Designing a minibinder for an isochorismatase family protein

The target is an isochorismatase family protein from Actinomycetes.

Target sequence: MATPDAAPATRTAFLALDYVTYIVDNFSADPSVAERAAHALAAARTAGLPVFHVLPQGMSEQIHPLLAPVEGETVLTKTSFSAFASTDLRELLEAAGVGRLVVAGVATSGTVLSTTRWAVDTGFQVTVCADACADPDPEINAVLLDESVAPKSWIGLWRIADVLPADEIPELRV

Starting binder: MTAKEKLTEKLEKLAIKAAKENKSGKEAFKIIFNGFEEYFAKHKDEFKESYSTVNYSFIPVFGELLKLVKELKAQ

Predicted starting complex, target first:
């Protein structure tokens, strides 16, 4: 029997957002974020997840070397913080049967926040890969990602998504 | 000159000054980014686009200016 005409919307994709070298170096208070993002990305590859790299327009040659795309991964460029607003990302994800996203990027308060809210509002299930995200202000990062530090945060992403370190994300476990 | 062109020129001057003062890459970035923030806040009516759109459009400019700082310091 041939495969179904429509892919089930239960696949998970990994979104790698704005991992250009100067952004990683200058919009993160955490000097280790590139290595942790690389660990999460490697786990996504081992688990067989489709990977989408979404980068600022004009910066596709500036990707952080630890986070370089490999053959078969999608690279998009965008003109806004959301990975969706200025790209075909939604259409590509739907065509691939993706209904779930693991979101990683720099900065947490920029591209990660905007992309996560957009994805949830348009029907995707989202997990934010917390240890692969960083912000220039660690307090702002915590207000968005760390319920234990900011349990009353109305803007905390745990209110609309799962927020987990890479090693605890079920879709990244082989 | 457009508002973006005026802002770029201002940031270039800040980058050159940071290089002359031998600022680290991180110190130089803070100076340049604070200059962007201050200029946008003071001249908001000259920009046709939102803060978010202008900020995101300047990501490649920040990268080029940090490269310029590094090159000038290496002279």
């Amino acid at each position: 029997m041939a495969t179904p005409d429509a892919a089930p919307a239960t696949r998970t994709a990994f979104l790698a957002l704005d991992y250009v070298t100067y952004i990683v170096d200058n919009f993160s208070a955490d000097p280790s974020v590139a290595e942790r993002a690389a660990h999460a990305l490697a786990a996504a590859r081992t688990a067989g997840l489709p990977v989408f790299h979404v980068l600022p327009q004009g910066m596709s040659e500036q990707i952080h070397p630890l986070l370089a795309p490999v053959e078969g991964e999608t690279v998009l460029t965008k003109t806004s913080f959301s990975a969706f607003a200025s790209t075909d990302l939604r259409e590509l994800l739907e065509a691939a049967g993706v209904g779930r996203l693991v979101v990683a990027g720099v900065a947490t308060s920029g591209t990660v926040l905007s992309t996560t809210r957009w994805a949830v509002d348009t029907g995707f299930q989202v997990t934010v890969c917390a240890d692969a995200c960083a912000d220039p202000d660690p307090e702002i990062n915590a207000v968005l990602l760390d319920e234990s530090v900011a349990p009353k945060s109305w803007i905390g992403l745990w209110r609309i998504a799962d927020v987990l370190p890479a090693d605890e994300i079920p879709e990244l476990r082989v | 000159m457009t508002a973006k062109e005026k802002l770029t020129e201002k940031l270039e001057k800040l980058a050159i000054k940071a290089a002359k003062e031998n600022k680290s890459g991180k110190e130089a970035f803070k100076i340049i980014f604070n200059g962007f923030e201050e200029y946008f806040a003071k001249h908001k009516d000259e920009f046709k686009e939102s803060y978010s759109t202008v900020n995101y459009s300047f990501i490649p400019v920040f990268g080029e200016l940090l490269k310029l700082v590094k090159e000038l310091k290496a002279q």

All structures and binding outcomes here are computed, not measured.

The first variant makes four binder mutations, K26D, S52V, Y56E and F62I, and their predicted effect on binding is strongly negative. In the starting binder, Y56 on the third helix hydrogen-bonds to the target's D18 and K78 and nestles against its P56, T79, S80 and F81. The variant has no reliable placement. Trading that ring for a negative charge near an aspartate is a plausible cause, though the other mutations may contribute.

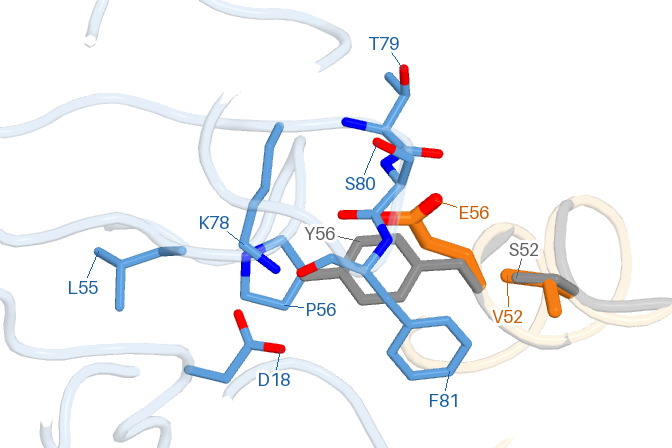
Y56E and S52V overlaid on the earlier pose near target D18, K78 and F81, with old side chains gray, new ones orange and target residues blue. The close-ups each come from a single predicted structure, whose polar contacts are dashed; the text follows the consensus of the predictions, so the two can differ.

For G25A with L66R, the prediction is a large loss of binding. The binder's G25 grazes target N26, and its L66 rests against target Y22. No convincing complex emerges, perhaps because charged arginine replaces leucine poorly beside that ring.

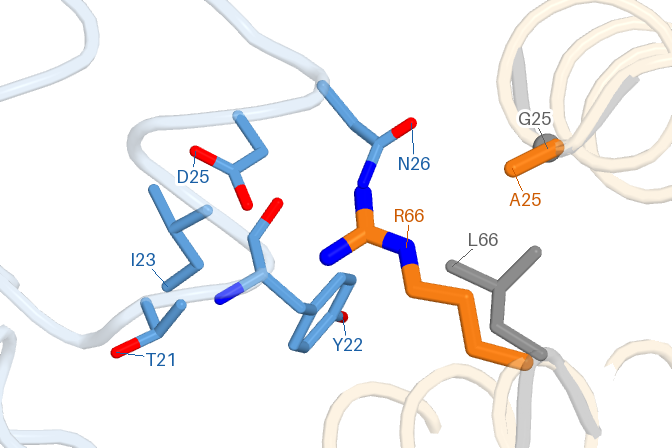
L66R and G25A overlaid on the earlier pose near target Y22 and N26.

As a result of E49S, predicted affinity falls. This binder loop residue has no lasting contact with the target, and the variant's placement is uncertain, so the contacts offer no explanation.

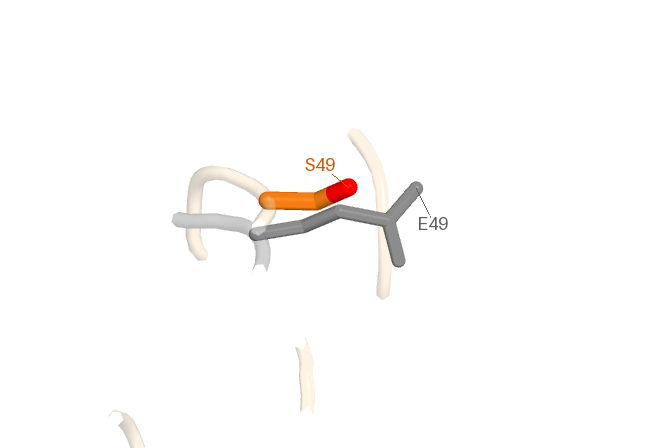
E49S, with no target residue near enough to show.

As far as modelled binding goes, F33Y with N55A is about neutral, and neither is kept. Either ring at binder position 33 lies against target F27, while alanine at 55 gives up only a glancing touch on target F81.

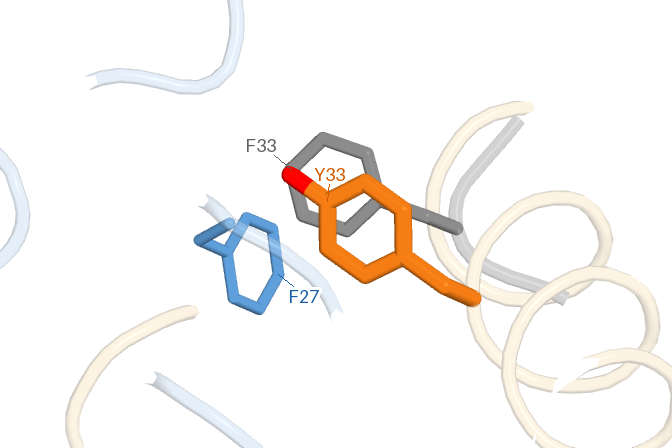
F33Y beside target F27.

In the variant with K26N, F29T, S52Y and Y56Q, the predicted interaction is much weaker, with no dependable pose. The binder loses its Y56 ring along with F29, which covers target Y22, N26 and F27. Tyrosine may also be too bulky where its S52 meets target F81.

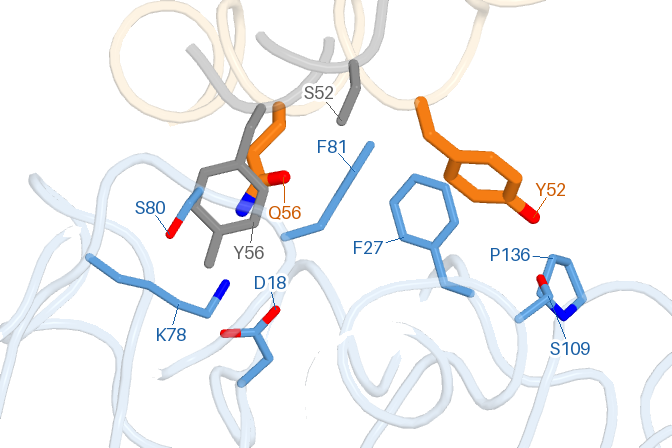
Y56Q and S52Y near target D18, K78 and F81.

The combined effect of F29Q, K44G, E49T and N55L on predicted binding is positive, making this the best design so far. On the binder's second helix, Q29 stays against target Y22 and N26 but lets go of F27. A polar amide may suit the neighboring asparagine, although no single mutation can take the credit. Binder L55 only brushes target F81, and positions 44 and 49 make no lasting contact. The gain comes even though binder I59 loses its backbone hydrogen bond to target Y22 and its contact with target P56.

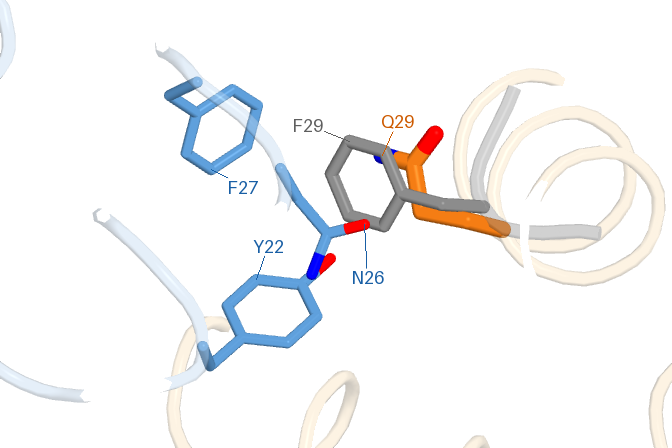
F29Q beside target Y22, N26 and F27.

For Q29R with L55Q, made on that new design, the computed verdict is a loss. Binder R29 forms a hydrogen bond to target N26 but leaves Y22, while Q55 still only skims target F81. The new bond may not repay the lost packing.

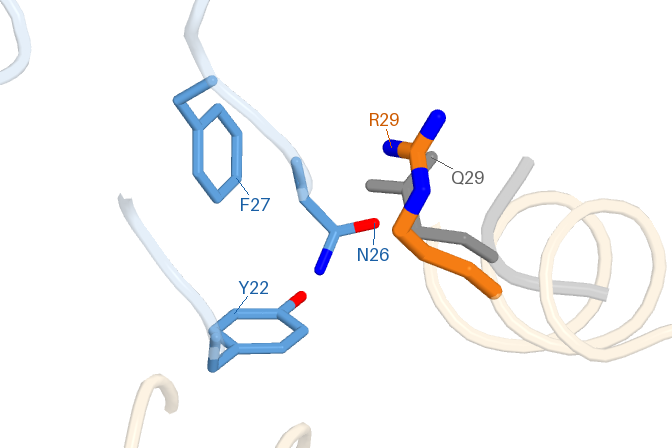
Q29R beside target Y22, N26 and F27.

As a result of T53N and L55S, expected affinity drops sharply, and no clear binding position remains. Binder T53 has no regular target contact and L55 only a faint one, so direct contacts explain little. Both replacements are poor helix formers, which might matter in the third helix.

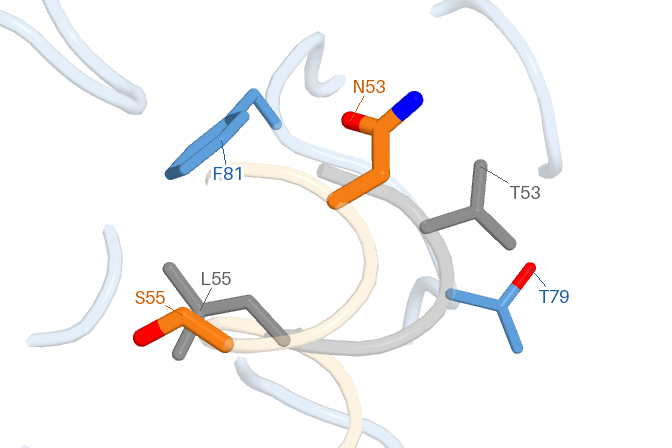
L55S and T53N near target T79 and F81.

For predicted binding, L55W alone is highly detrimental. The binder's leucine sits at the fringe of target F81, and with tryptophan there the complex cannot be modelled reliably. The large double ring may simply not fit.

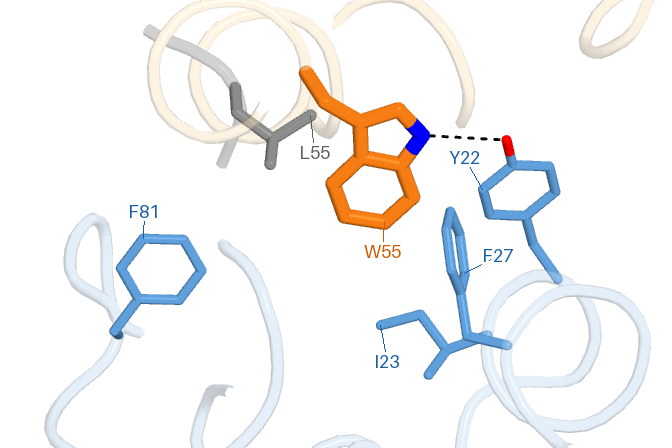
L55W near target Y22, I23, F27 and F81.

In the variant with Y56R, P60K, F62I and L66S, the modelled interaction is greatly weakened and its geometry uncertain. Besides replacing the binder's hydrogen-bonding tyrosine, these mutations put a charge where P60 meets target M59 and shrink two side chains lying on target Y22. Any of these could hurt.

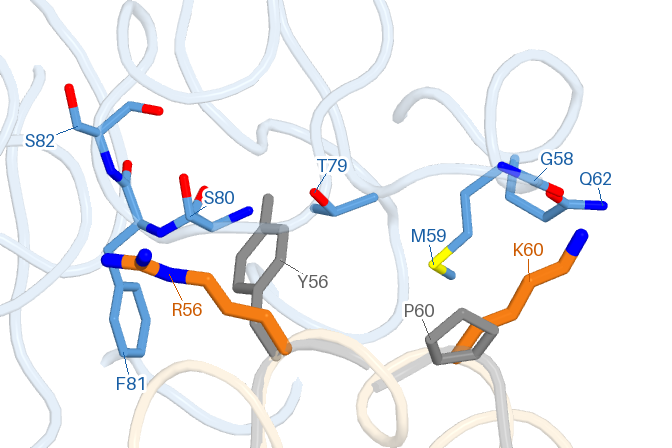
Y56R and P60K overlaid on the earlier pose near target M59, T79, S80 and F81.

The effect of I59L with F62A on predicted binding is roughly neutral, and the pair is not carried forward. Binder position 59 trades target I23 for Y22, P56 and M59, and the small A62 still reaches target Y22. The binder shifts, so its Q29 leaves target N26 and hydrogen-bonds to T21 and the Y22 backbone, while its Y56 loses packing against target D18 and K78. The gains and losses appear to cancel.

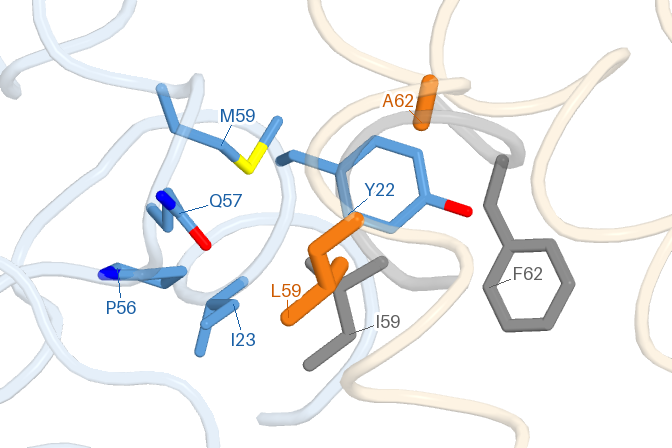
I59L and F62A near target Y22, I23, P56 and M59.

For G63A, the prediction is a large gain in binding, and it joins the best design so far. Glycine at this binder position hardly reaches target Y22, whereas alanine's methyl group sits against it. The methyl probably fills a small gap, and alanine may also steady the helix, since glycine's flexibility makes a helix costlier to form.

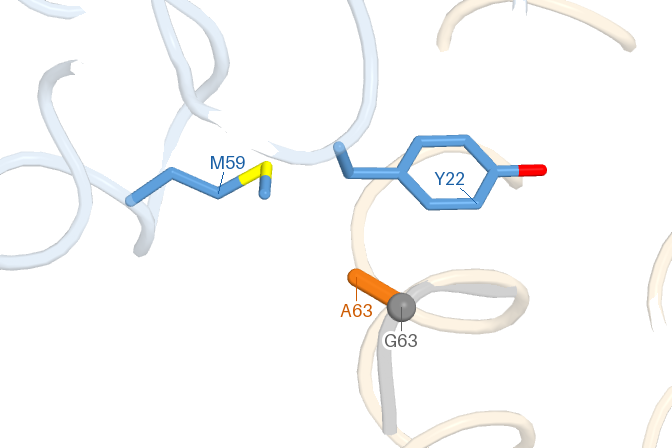
G63A beside target Y22 and M59.

As a result of N34D and I59F, predicted affinity rises, and both are kept. With A63 in place, binder I59 touches target Y22, I23, F27 and M59. Phenylalanine keeps the first three and exchanges M59 for F81, so it seems to bridge the target's aromatic side chains. Binder position 34 has no stable contact before or after, which makes I59F the likelier contributor, though it is not tested alone.

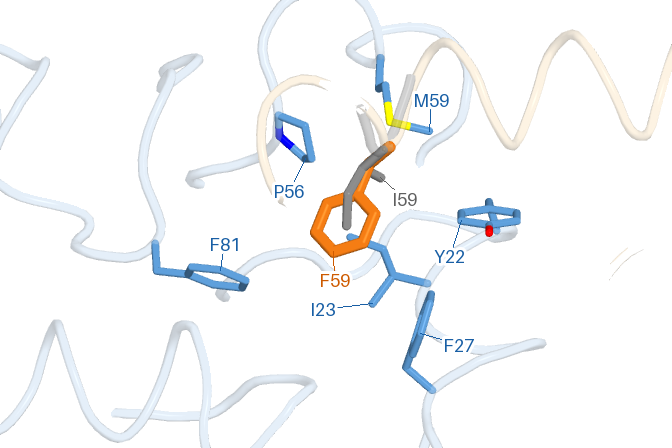
I59F among target Y22, I23, F27, M59 and F81.

As far as computed binding goes, the combination of G25N, Q29F, F59I and A63G is very harmful. Binder N25 makes no lasting contact, and the other three restore starting residues. F29 regains target F27 but loses the hydrogen bond that Q29 now makes to target Y22. Binder I59 bonds to Y22 through the backbone yet gives up packing on the aromatic cluster for target P56, and G63 again scarcely reaches Y22. This fits the idea that these positions contribute to the earlier gains.

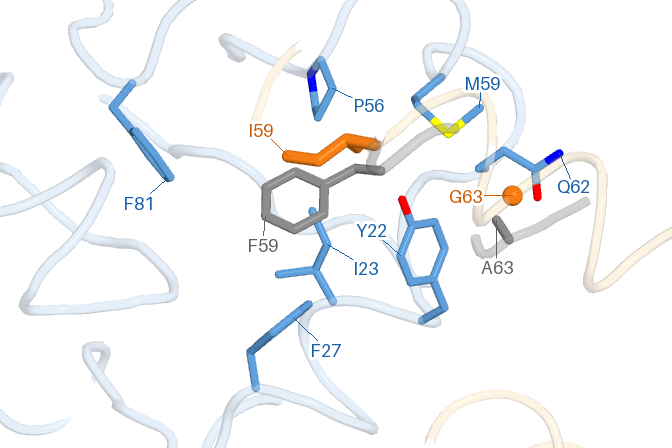
F59I and A63G near target Y22, I23, F27, P56 and F81.

In the variant with Q29G, S52H, P60D and F62W, the predicted interaction is far weaker, with no trustworthy pose. The binder loses Q29's hydrogen bond, puts a charge by the target's hydrophobic M59, and adds bulk beside target F81 and Y22. These effects cannot be separated.

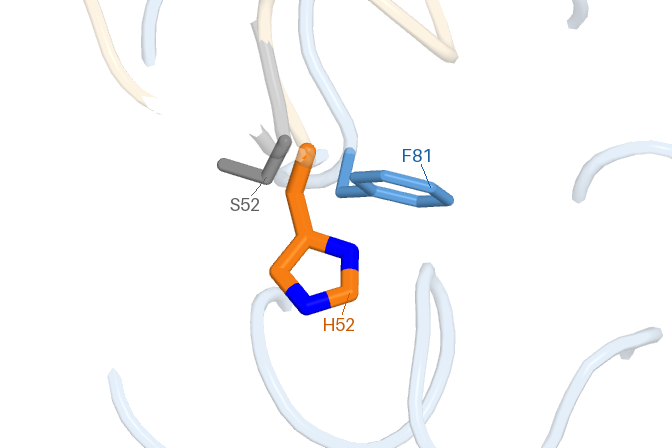
S52H overlaid on the earlier pose beside target F81.

The effect of Y56H with F59A on expected binding is strongly negative, and the binder's position becomes uncertain. Histidine is probably too short to reproduce tyrosine's bonds to target D18 and K78, and alanine cannot span the space from target Y22 to F81.

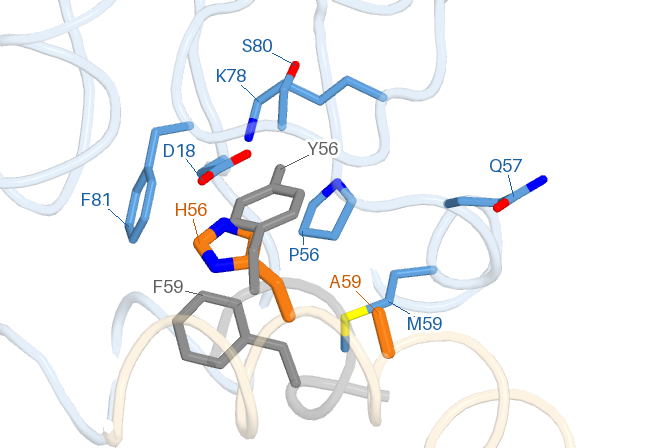
Y56H and F59A near target D18, P56, K78 and F81.

For Y56T with A63M, the computed verdict is a loss. Binder T56 still touches target P56, T79 and S80, but loses F81 and the hydrogen bonds to D18 and K78. Binder M63 keeps target Y22 and reaches Q62, and binder F59 picks up target M59. The added packing apparently does not make up for the tyrosine.

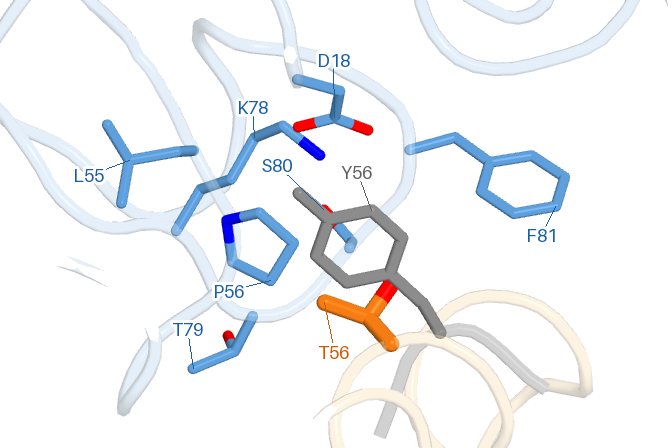
Y56T near target D18, P56, K78, T79, S80 and F81.

The best design overall carries F29Q, N34D, K44G, E49T, N55L, I59F and G63A. It is predicted to bind far better than the start, with a confidently modelled interface.

Final binder: MTAKEKLTEKLEKLAIKAAKENKSGKEAQKIIFDGFEEYFAKHGDEFKTSYSTVLYSFFPVFAELLKLVKELKAQ

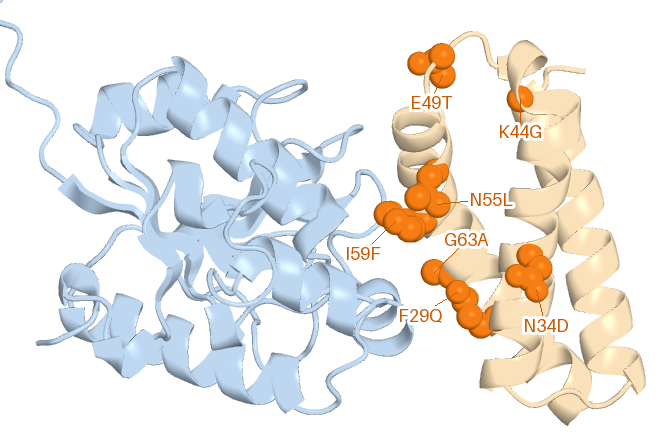
The final complex, with the target pale blue, the binder pale orange and side chains that differ from the start as orange spheres.

Against this target, the predictions favor a binder whose third helix carries most of the interface. Binder position 56 does best as tyrosine, which both packs against the target's T79 to F81 loop and hydrogen-bonds to its D18 and K78. Every variant replacing it fares worse, though always alongside other mutations. Position 59 favors phenylalanine among target Y22, I23, F27 and F81, and position 63 favors alanine against target Y22, the one gain traced to a single mutation.

Around that core, the favored binder surrounds target Y22 with a hydrogen-bonding glutamine at 29 and hydrophobic residues at 62 and 66, although 62 can shrink to alanine alongside I59L. It also keeps an aromatic ring at 33 for target F27, a small serine at 52 and leucine at 55 for target F81, and proline at 60 for target M59. The predictions argue against glycine at binder position 63, tryptophan at 55 and, for unclear reasons, serine at 49. On the weaker evidence of combined mutations, they also discourage bulky rings at 52 and charges at 29, 56, 60 or 66.